# Substitutions in a minibinder against a MarR family regulator

The target was a DNA-binding MarR family transcriptional regulator from Rhodospirillales.

Target sequence: MSKSPPSLASAQAIAEVMMHIGHIADSMGYTQGLKPSQWTALRYFARANDSQRTVSAFADFHATTRGAASQMVEVLVTKELLTRVPVPEDRRVVQLHPTEKALALLEYDPLKDFAAVIAALPGPEQFQLADLLSRVLKGLLSQRA

Starting binder sequence: MKVKLKAGMTIDEIIKEAKKEAKKAKSKEEIEELKKQIEESDEVDRNGDDMMFLDLAFAVLLN

In silico complex, binder last:
Amino acid sequence: MSKSPPSLASAQAIAEVMMHIGHIADSMGYTQGLKPSQWTALRYFARANDSQRTVSAFADFHATTRGAASQMVEVLVTKELLTRVPVPEDRRVVQLHPTEKALALLEYDPLKDFAAVIAALPGPEQFQLADLLSRVLKGLLSQRA
Amino acid sequence: MKVKLKAGMTIDEIIKEAKKEAKKAKSKEEIEELKKQIEESDEVDRNGDDMMFLDLAFAVLLN
């Protein structure tokens, strides 16, 4: 007799709690004059490789339309948090780079408060959580391929 | 302390090499320097999901 896998109802409860955690974490992102998605964009563009500093690459990462990503980037450019930099080798390509204002603002990133909640867990449990989250993320990404 | 990065490496390959190099580290600062070296490199085209996997791998290595 084989070991039964966890029920779909059990996995569905876990997924729902993960979604709710994300919602609560996002609610912390209405601060410093920004919305949660704008913080996500700033983190992305602050760390992306130059080849990935495009609206298209951000839209793929954020799982949204190029139109929605473009509007979000426009707001951040207007706020002087991103600048558009044409690529010398291919002027059709425009990269988005964080400004010094954006980098200073990221020191107040509300994600740090969520990180503090995680940091309160015992170290071995943080290792386990990181490993489990990596496997779940991989599974979700494989479903989009 | 460095990971040798080549065009065409997948994030799984990068993390595997990073773990091997991290075993040589004498301090958490050396592991942080290793992460920074990988993050600042343009040798490999890493997308946003790759950045997340790198973050999680180094969270384990730094704890």

All structures and binding effects described here were predicted by computation, not measured at the bench.

## 1. N47T, G48P and D49Y

With N47T, G48P and D49Y together, predicted affinity fell, and the starting design remained the parent sequence. Binder Asn47 had grazed target Gln52, while in the binder's third helix Gly48 had brushed target Tyr44 and Phe61, and Asp49 had rested on target Leu141. The mutant could not be placed reliably on the target. Proline may have strained the helix or tyrosine crowded the interface, but the effects could not be separated.

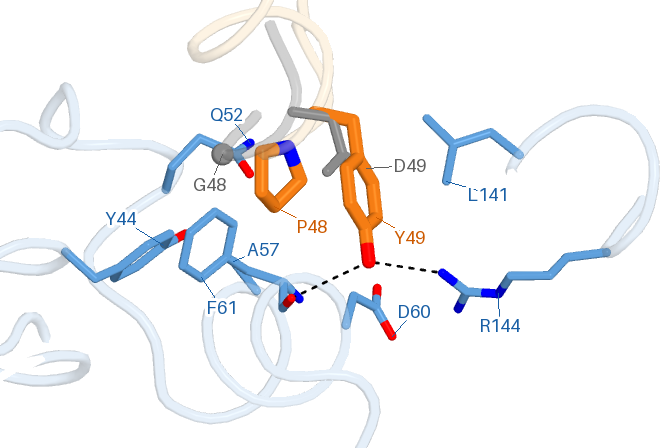
Binder substitutions D49Y and G48P, with old side chains in gray, new ones in orange, and target residues including Tyr44, Phe61 and Leu141 in blue. Throughout, dashed lines are the polar contacts of just the one model drawn; only those that persist from model to model count as bonds in the text.

## 2. R46L, L56I and N63Q

The combination of R46L, L56I and N63Q was predicted to be tolerated, but brought no gain and was not kept. In the loop before the binder's third helix, Arg46 had hydrogen-bonded to target Asn49 and lain against it; leucine offered a backbone hydrogen bond instead. Binder Leu56 had touched target Ala130, Leu133 and Ser134, whereas isoleucine, which branches nearer the backbone, reached only Ala130. Glutamine at the binder's C-terminus preserved the contact with target Phe127.

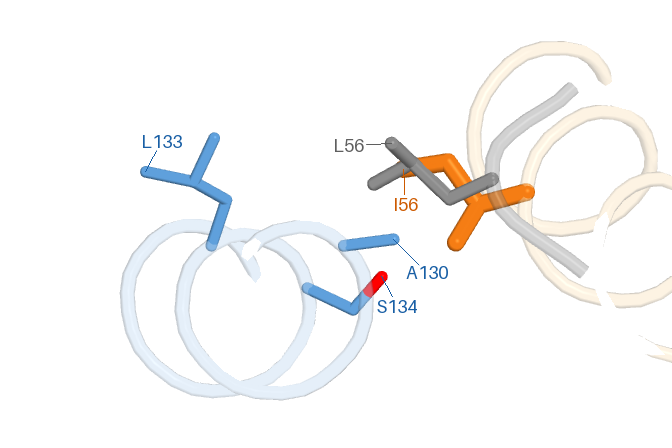
Binder substitution L56I beside target Ala130, Leu133 and Ser134.

## 3. D42E, R46L and M51Q

Combining D42E, R46L and M51Q left the modelled interaction about as strong as before, so the parent sequence stood. Binder Asp42 had sat near the like charge of target Asp50, while Glu42 made no lasting contact here. Binder Leu46 again formed a backbone hydrogen bond to target Asn49. Binder Met51 had covered target Tyr44, Arg47 and Ala48; glutamine retained only Arg47, although binder Met52 now reached target Leu137. Small gains and losses may have cancelled.

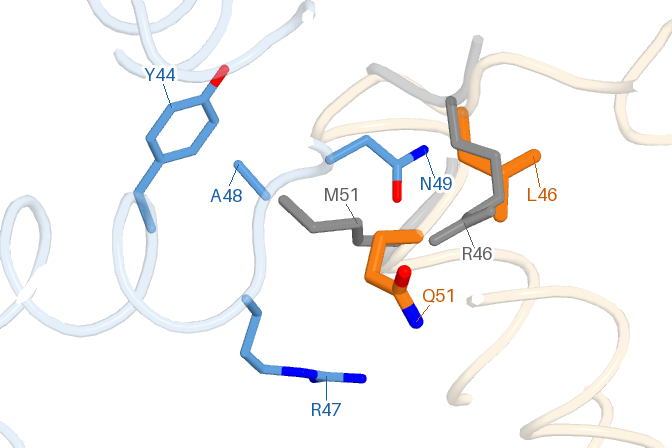
Binder substitutions R46L and M51Q with target Tyr44, Arg47, Ala48 and Asn49.

## 4. N47T

On its own, N47T raised predicted affinity, and this mutant became the parent sequence. Both asparagine and threonine at this loop position only skimmed target Gln52, so the contacts did not explain the gain. The result did suggest that the first mutant had suffered from G48P, D49Y or both.

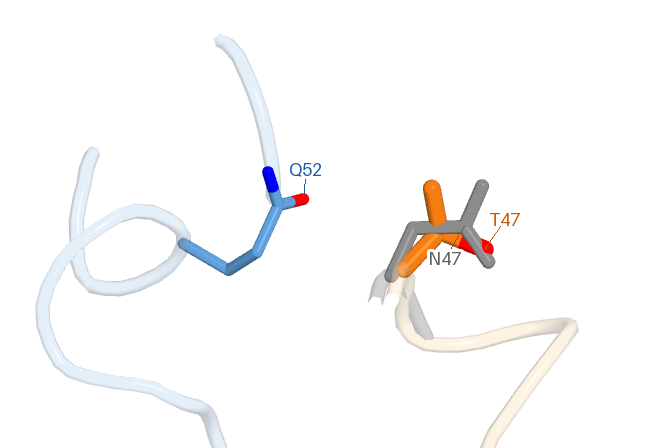
Binder substitution N47T next to target Gln52.

## 5. R46L

Predicted affinity held steady with R46L alone, which was not carried forward. The arginine's hydrogen bond and packing against target Asn49 gave way to a backbone hydrogen bond. Binder Glu39 also gained a backbone hydrogen bond to that asparagine, while binder Val44 lost its own. The binder apparently had alternative ways to hold this residue, which would explain why arginine was dispensable.

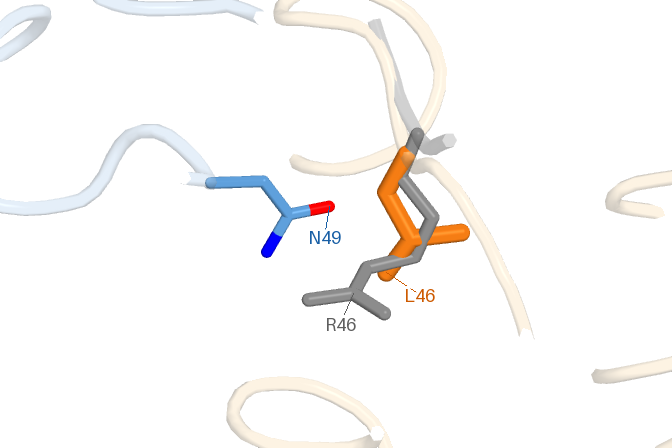
Binder substitution R46L next to target Asn49.

## 6. K16E, D42E and R46K

The modelled interaction got stronger with K16E, D42E and R46K, and all three entered the parent sequence. Position 16, in the binder's first helix, had no persistent target contact before or after. Binder Glu42 now lay against target Asn49 and Asp50, hydrogen-bonding to the former and to the backbone of the latter, although the like charges remained close. Binder Lys46 held target Asn49 through backbone and side-chain hydrogen bonds.

Nearby, binder Asp45 settled against target Gln52 and binder Met51 against target Arg47, while binder Val44 lost its backbone bond to target Asn49. Glutamate's extra reach plausibly helped, but it had made no such contacts in mutant 3, so its role seemed to depend on the surrounding loop.

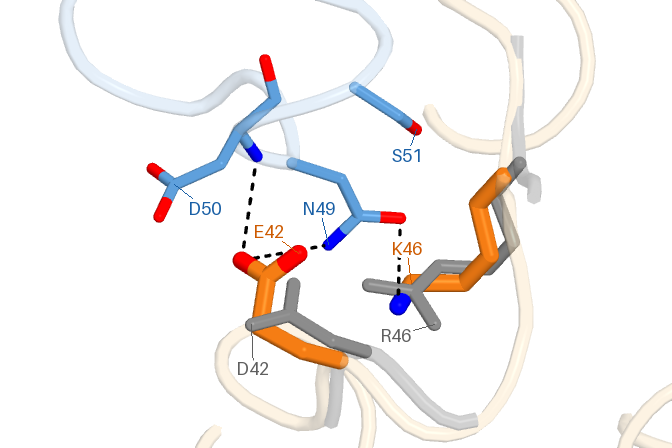
Binder substitutions D42E and R46K with target Asn49, Asp50 and Ser51.

## 7. D12M, D49L and L56Y

Together, D12M, D49L and L56Y were predicted to be severely damaging and were discarded. In the parent sequence, binder Asp12 had formed a salt bridge with target Lys138, and binder Asp49 had paired with target Arg144 while touching target Leu141. Binder Leu56 had fitted against target Ala130, Leu133 and Ser134. No dependable binding arrangement emerged for the mutant. Lost charge pairing and an oversized ring at position 56 were both plausible causes.

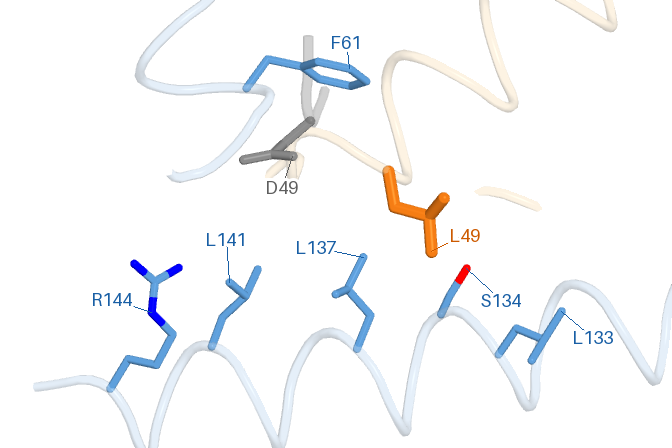
Binder substitution D49L among target residues including Leu137, Leu141 and Arg144.

## 8. D49K, M51Q and F53L

Predicted affinity fell sharply for D49K, M51Q and F53L, all in the third helix, and none was retained. Binder Phe53 had spanned target Ser134, Leu137, Lys138 and Leu141, and binder Met51 had leaned on target Arg47. The mutant's position on the target was too uncertain to read new contacts. Lysine reversed the charge that had paired binder Asp49 with target Arg144, and leucine offered less surface than phenylalanine; either could have contributed.

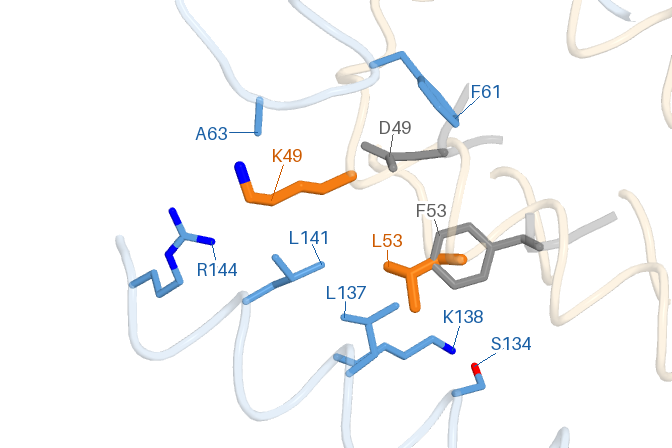
Binder substitutions F53L and D49K with target residues including Leu137, Lys138, Leu141 and Arg144.

## 9. S41A, M52L and N63Q

The mutant carrying S41A, M52L and N63Q had a much weaker modelled interaction and was set aside. Binder Ser41, in the loop, had made a backbone hydrogen bond to target Asn49, while binder Met52 and Asn63 had touched target Phe61 and Phe127, respectively. The prediction gave no trustworthy complex for comparison. Since alanine can make the same backbone bond and the other substitutions were conservative, the old contacts did not readily explain so large a loss.

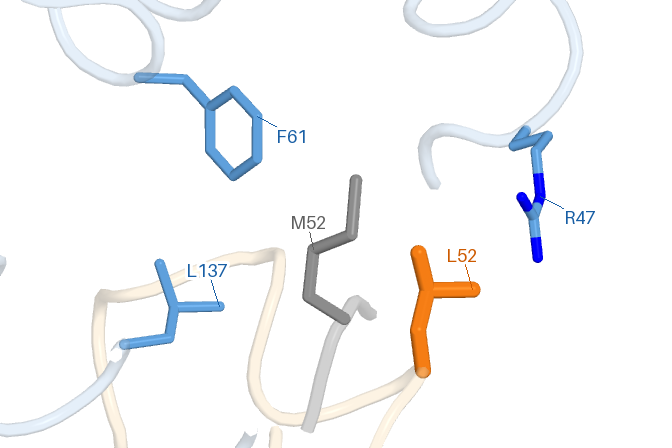
Binder substitution M52L with target Arg47, Phe61 and Leu137.

## 10. F53Y

Adding a hydroxyl through F53Y lowered predicted affinity, so phenylalanine stayed. Binder Tyr53 still lay against target Leu137, Lys138 and Leu141, and it added a hydrogen bond to the backbone of that lysine, but the contact with target Ser134 disappeared. The new bond perhaps failed to repay the cost of shifting the ring and removing water from a polar group in a largely hydrophobic patch.

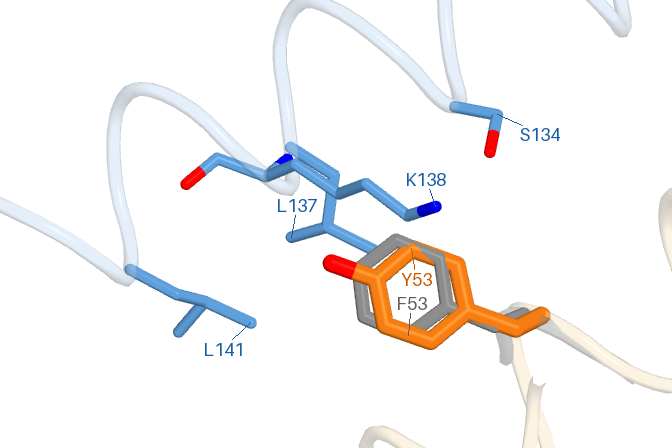
Binder substitution F53Y against target Ser134, Leu137, Lys138 and Leu141.

## 11. E42I

The substitution E42I was predicted to be damaging and was not adopted. Isoleucine kept none of the glutamate's contacts with target Asn49 and Asp50. The loss spread: binder Ser41 and Lys46 gave up hydrogen bonds to target Asn49, and binder Met51 came away from target Arg47. In this loop, glutamate's hydrogen bonding appeared to be worth more than relief from the neighbouring negative charge.

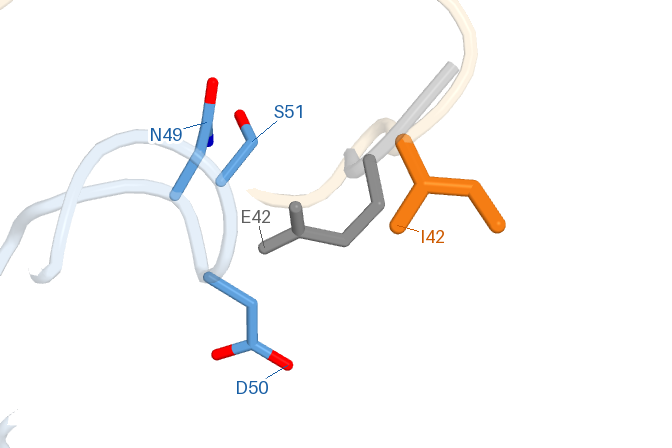
Binder substitution E42I beside target Asn49, Asp50 and Ser51.

## 12. E42K, D45Q and M51Y

With E42K, D45Q and M51Y, the modelled interaction became far weaker, leaving the parent sequence unchanged. Binder Glu42 had engaged target Asn49 and Asp50, binder Asp45 had hydrogen-bonded to target Ser51 and Gln52, and binder Met51 had contacted target Arg47. The mutant found no convincing fit. Altering so many partners of one short target segment probably disrupted the polar network, though no single substitution could be blamed.

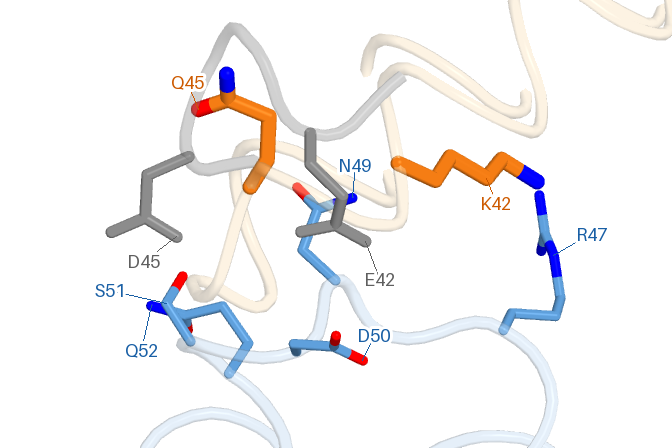
Binder substitutions E42K and D45Q, with the mutant overlaid on the parent's pose, near target Arg47, Asn49, Asp50, Ser51 and Gln52.

## 13. V60M

Predicted affinity rose substantially with V60M, which joined the parent sequence. Near the end of the binder's third helix, Val60 had only just reached target Phe127 and Ala130. Methionine packed against both and against target Asp131, and binder Asn63 gained a contact with target Gly123. The longer, flexible side chain probably filled space that valine had left open, and methionine's greater preference for helices may also have helped.

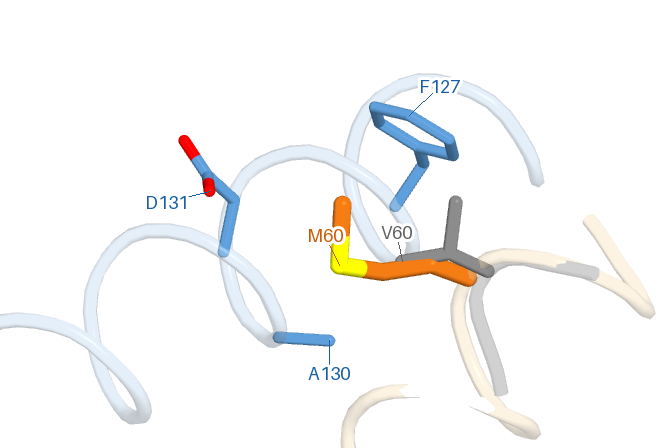
Binder substitution V60M with target Phe127, Ala130 and Asp131.

## 14. G48S

Introducing G48S weakened the modelled interaction greatly, and glycine was retained. Binder Gly48 had made only glancing contact with target Tyr44, Gln52 and Phe61. Serine pressed against that phenylalanine and formed a hydrogen bond between their backbones, while binder Asp49 gained a salt bridge with target Arg144. However, binder Ser41 and Glu42 lost their hold on target Asn49. Making room for even a small side chain may have displaced the preceding loop, at a cost exceeding the local gains.

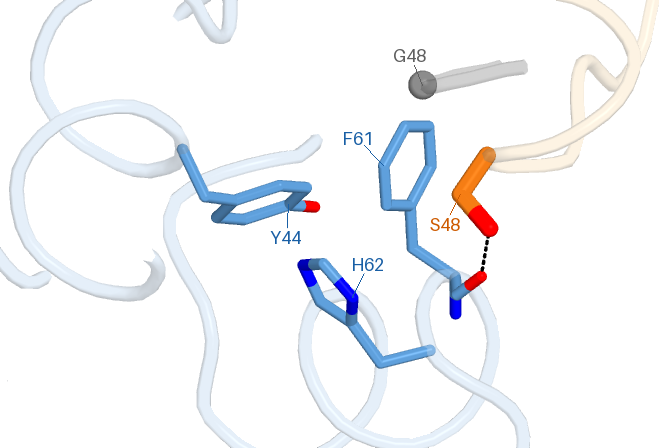
Binder substitution G48S near target Tyr44, Phe61 and His62.

## 15. F53H

For F53H, predicted affinity fell, and the substitution was dropped. Like tyrosine, histidine maintained contact with target Leu137, Lys138 and Leu141 but lost target Ser134. Because a larger and a smaller polar ring had both fared worse, this patch seemed to prefer the shape and nonpolar character of phenylalanine.

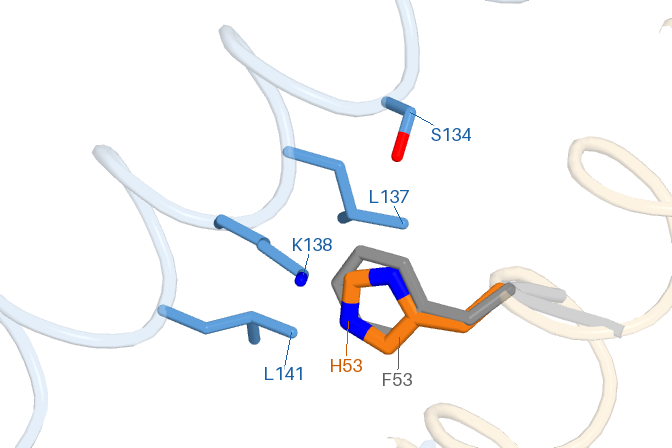
Binder substitution F53H against target Ser134, Leu137, Lys138 and Leu141.

## 16. M52L

Taken alone, M52L was predicted to be tolerated, without a benefit that would alter the parent sequence. Leucine preserved methionine's contact with target Phe61 and added target Leu137, suggesting that either hydrophobic side chain could serve. As N63Q had also appeared in a neutral mutant, suspicion for mutant 9 shifted toward S41A or the combination, although the sequence backgrounds differed.

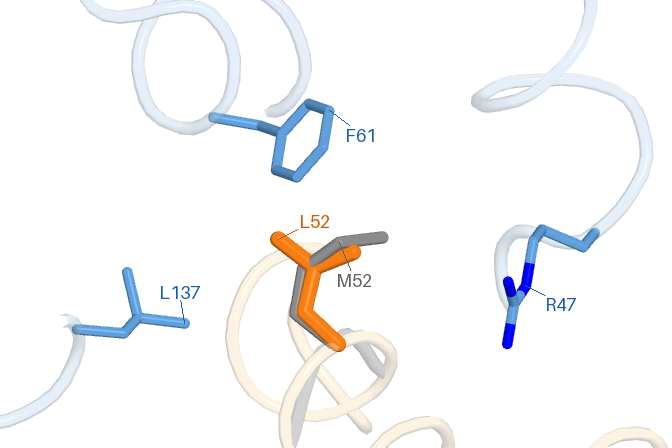
Binder substitution M52L beside target Arg47, Phe61 and Leu137.

## 17. N63D

The modelled interaction got weaker with N63D, so asparagine remained. Both side chains lay against target Gly123 and Phe127, leaving no change in contacts to account for the loss. One possibility was that an added charge was unfavorable beside the aromatic ring, where neutral glutamine had earlier appeared acceptable.

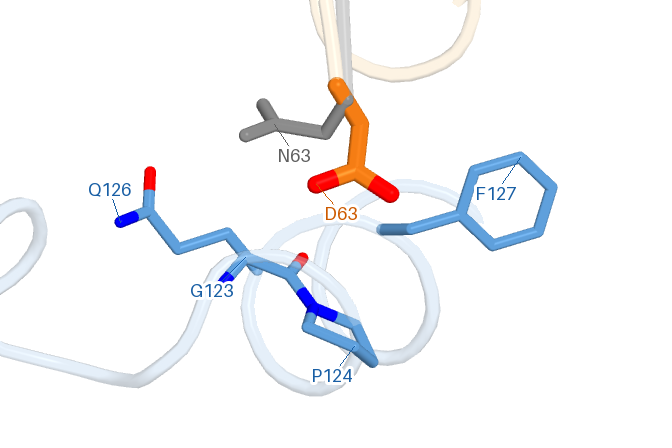
Binder substitution N63D with target Gly123, Pro124, Gln126 and Phe127.

## The best design and what the target favored

The best design was mutant 13, which carried K16E, D42E, R46K, N47T and V60M relative to the start. Its predicted affinity was far higher than that of the starting design, and its interface was modelled with confidence.

Final binder sequence: MKVKLKAGMTIDEIIEEAKKEAKKAKSKEEIEELKKQIEESEEVDKTGDDMMFLDLAFAMLLN

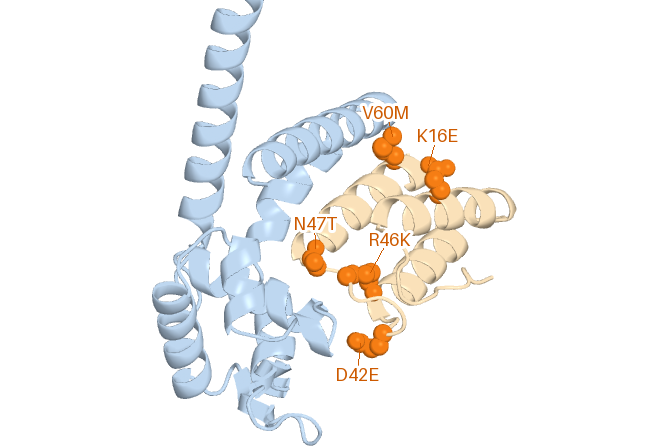
The whole final complex, with the target in pale blue, the binder in pale orange and the side chains that differ from the start as orange spheres.

The predictions favored a hydrophobic face on the binder's third helix. The clearest preferences were for methionine at position 60, reaching target Phe127, Ala130 and Asp131, and phenylalanine at 53, covering target Ser134, Leu137, Lys138 and Leu141. Binder position 52 accepted methionine or leucine against target Phe61, and position 56 appeared to accept leucine or isoleucine against target Ala130.

They also favored a polar binder loop around target Asn49 through Gln52, with Ser41, Glu42, Asp45 and Lys46 supplying the binder's hydrogen bonds. Position 46 was permissive where tested, and threonine was preferred to asparagine at 47. Salt bridges from binder Asp12 to target Lys138, and from binder Glu39 and Asp55 to target Arg47, persisted, though their individual worth was never isolated.

In the binder, the predictions argued against polar rings at 53, a hydrophobic replacement for Glu42, a negative side chain at 63 and replacement of Gly48. Every mutant that altered Asp49 also fared worse, but always alongside other substitutions. Extra contacts were most favorable in these models when they left the network around target Asn49 intact.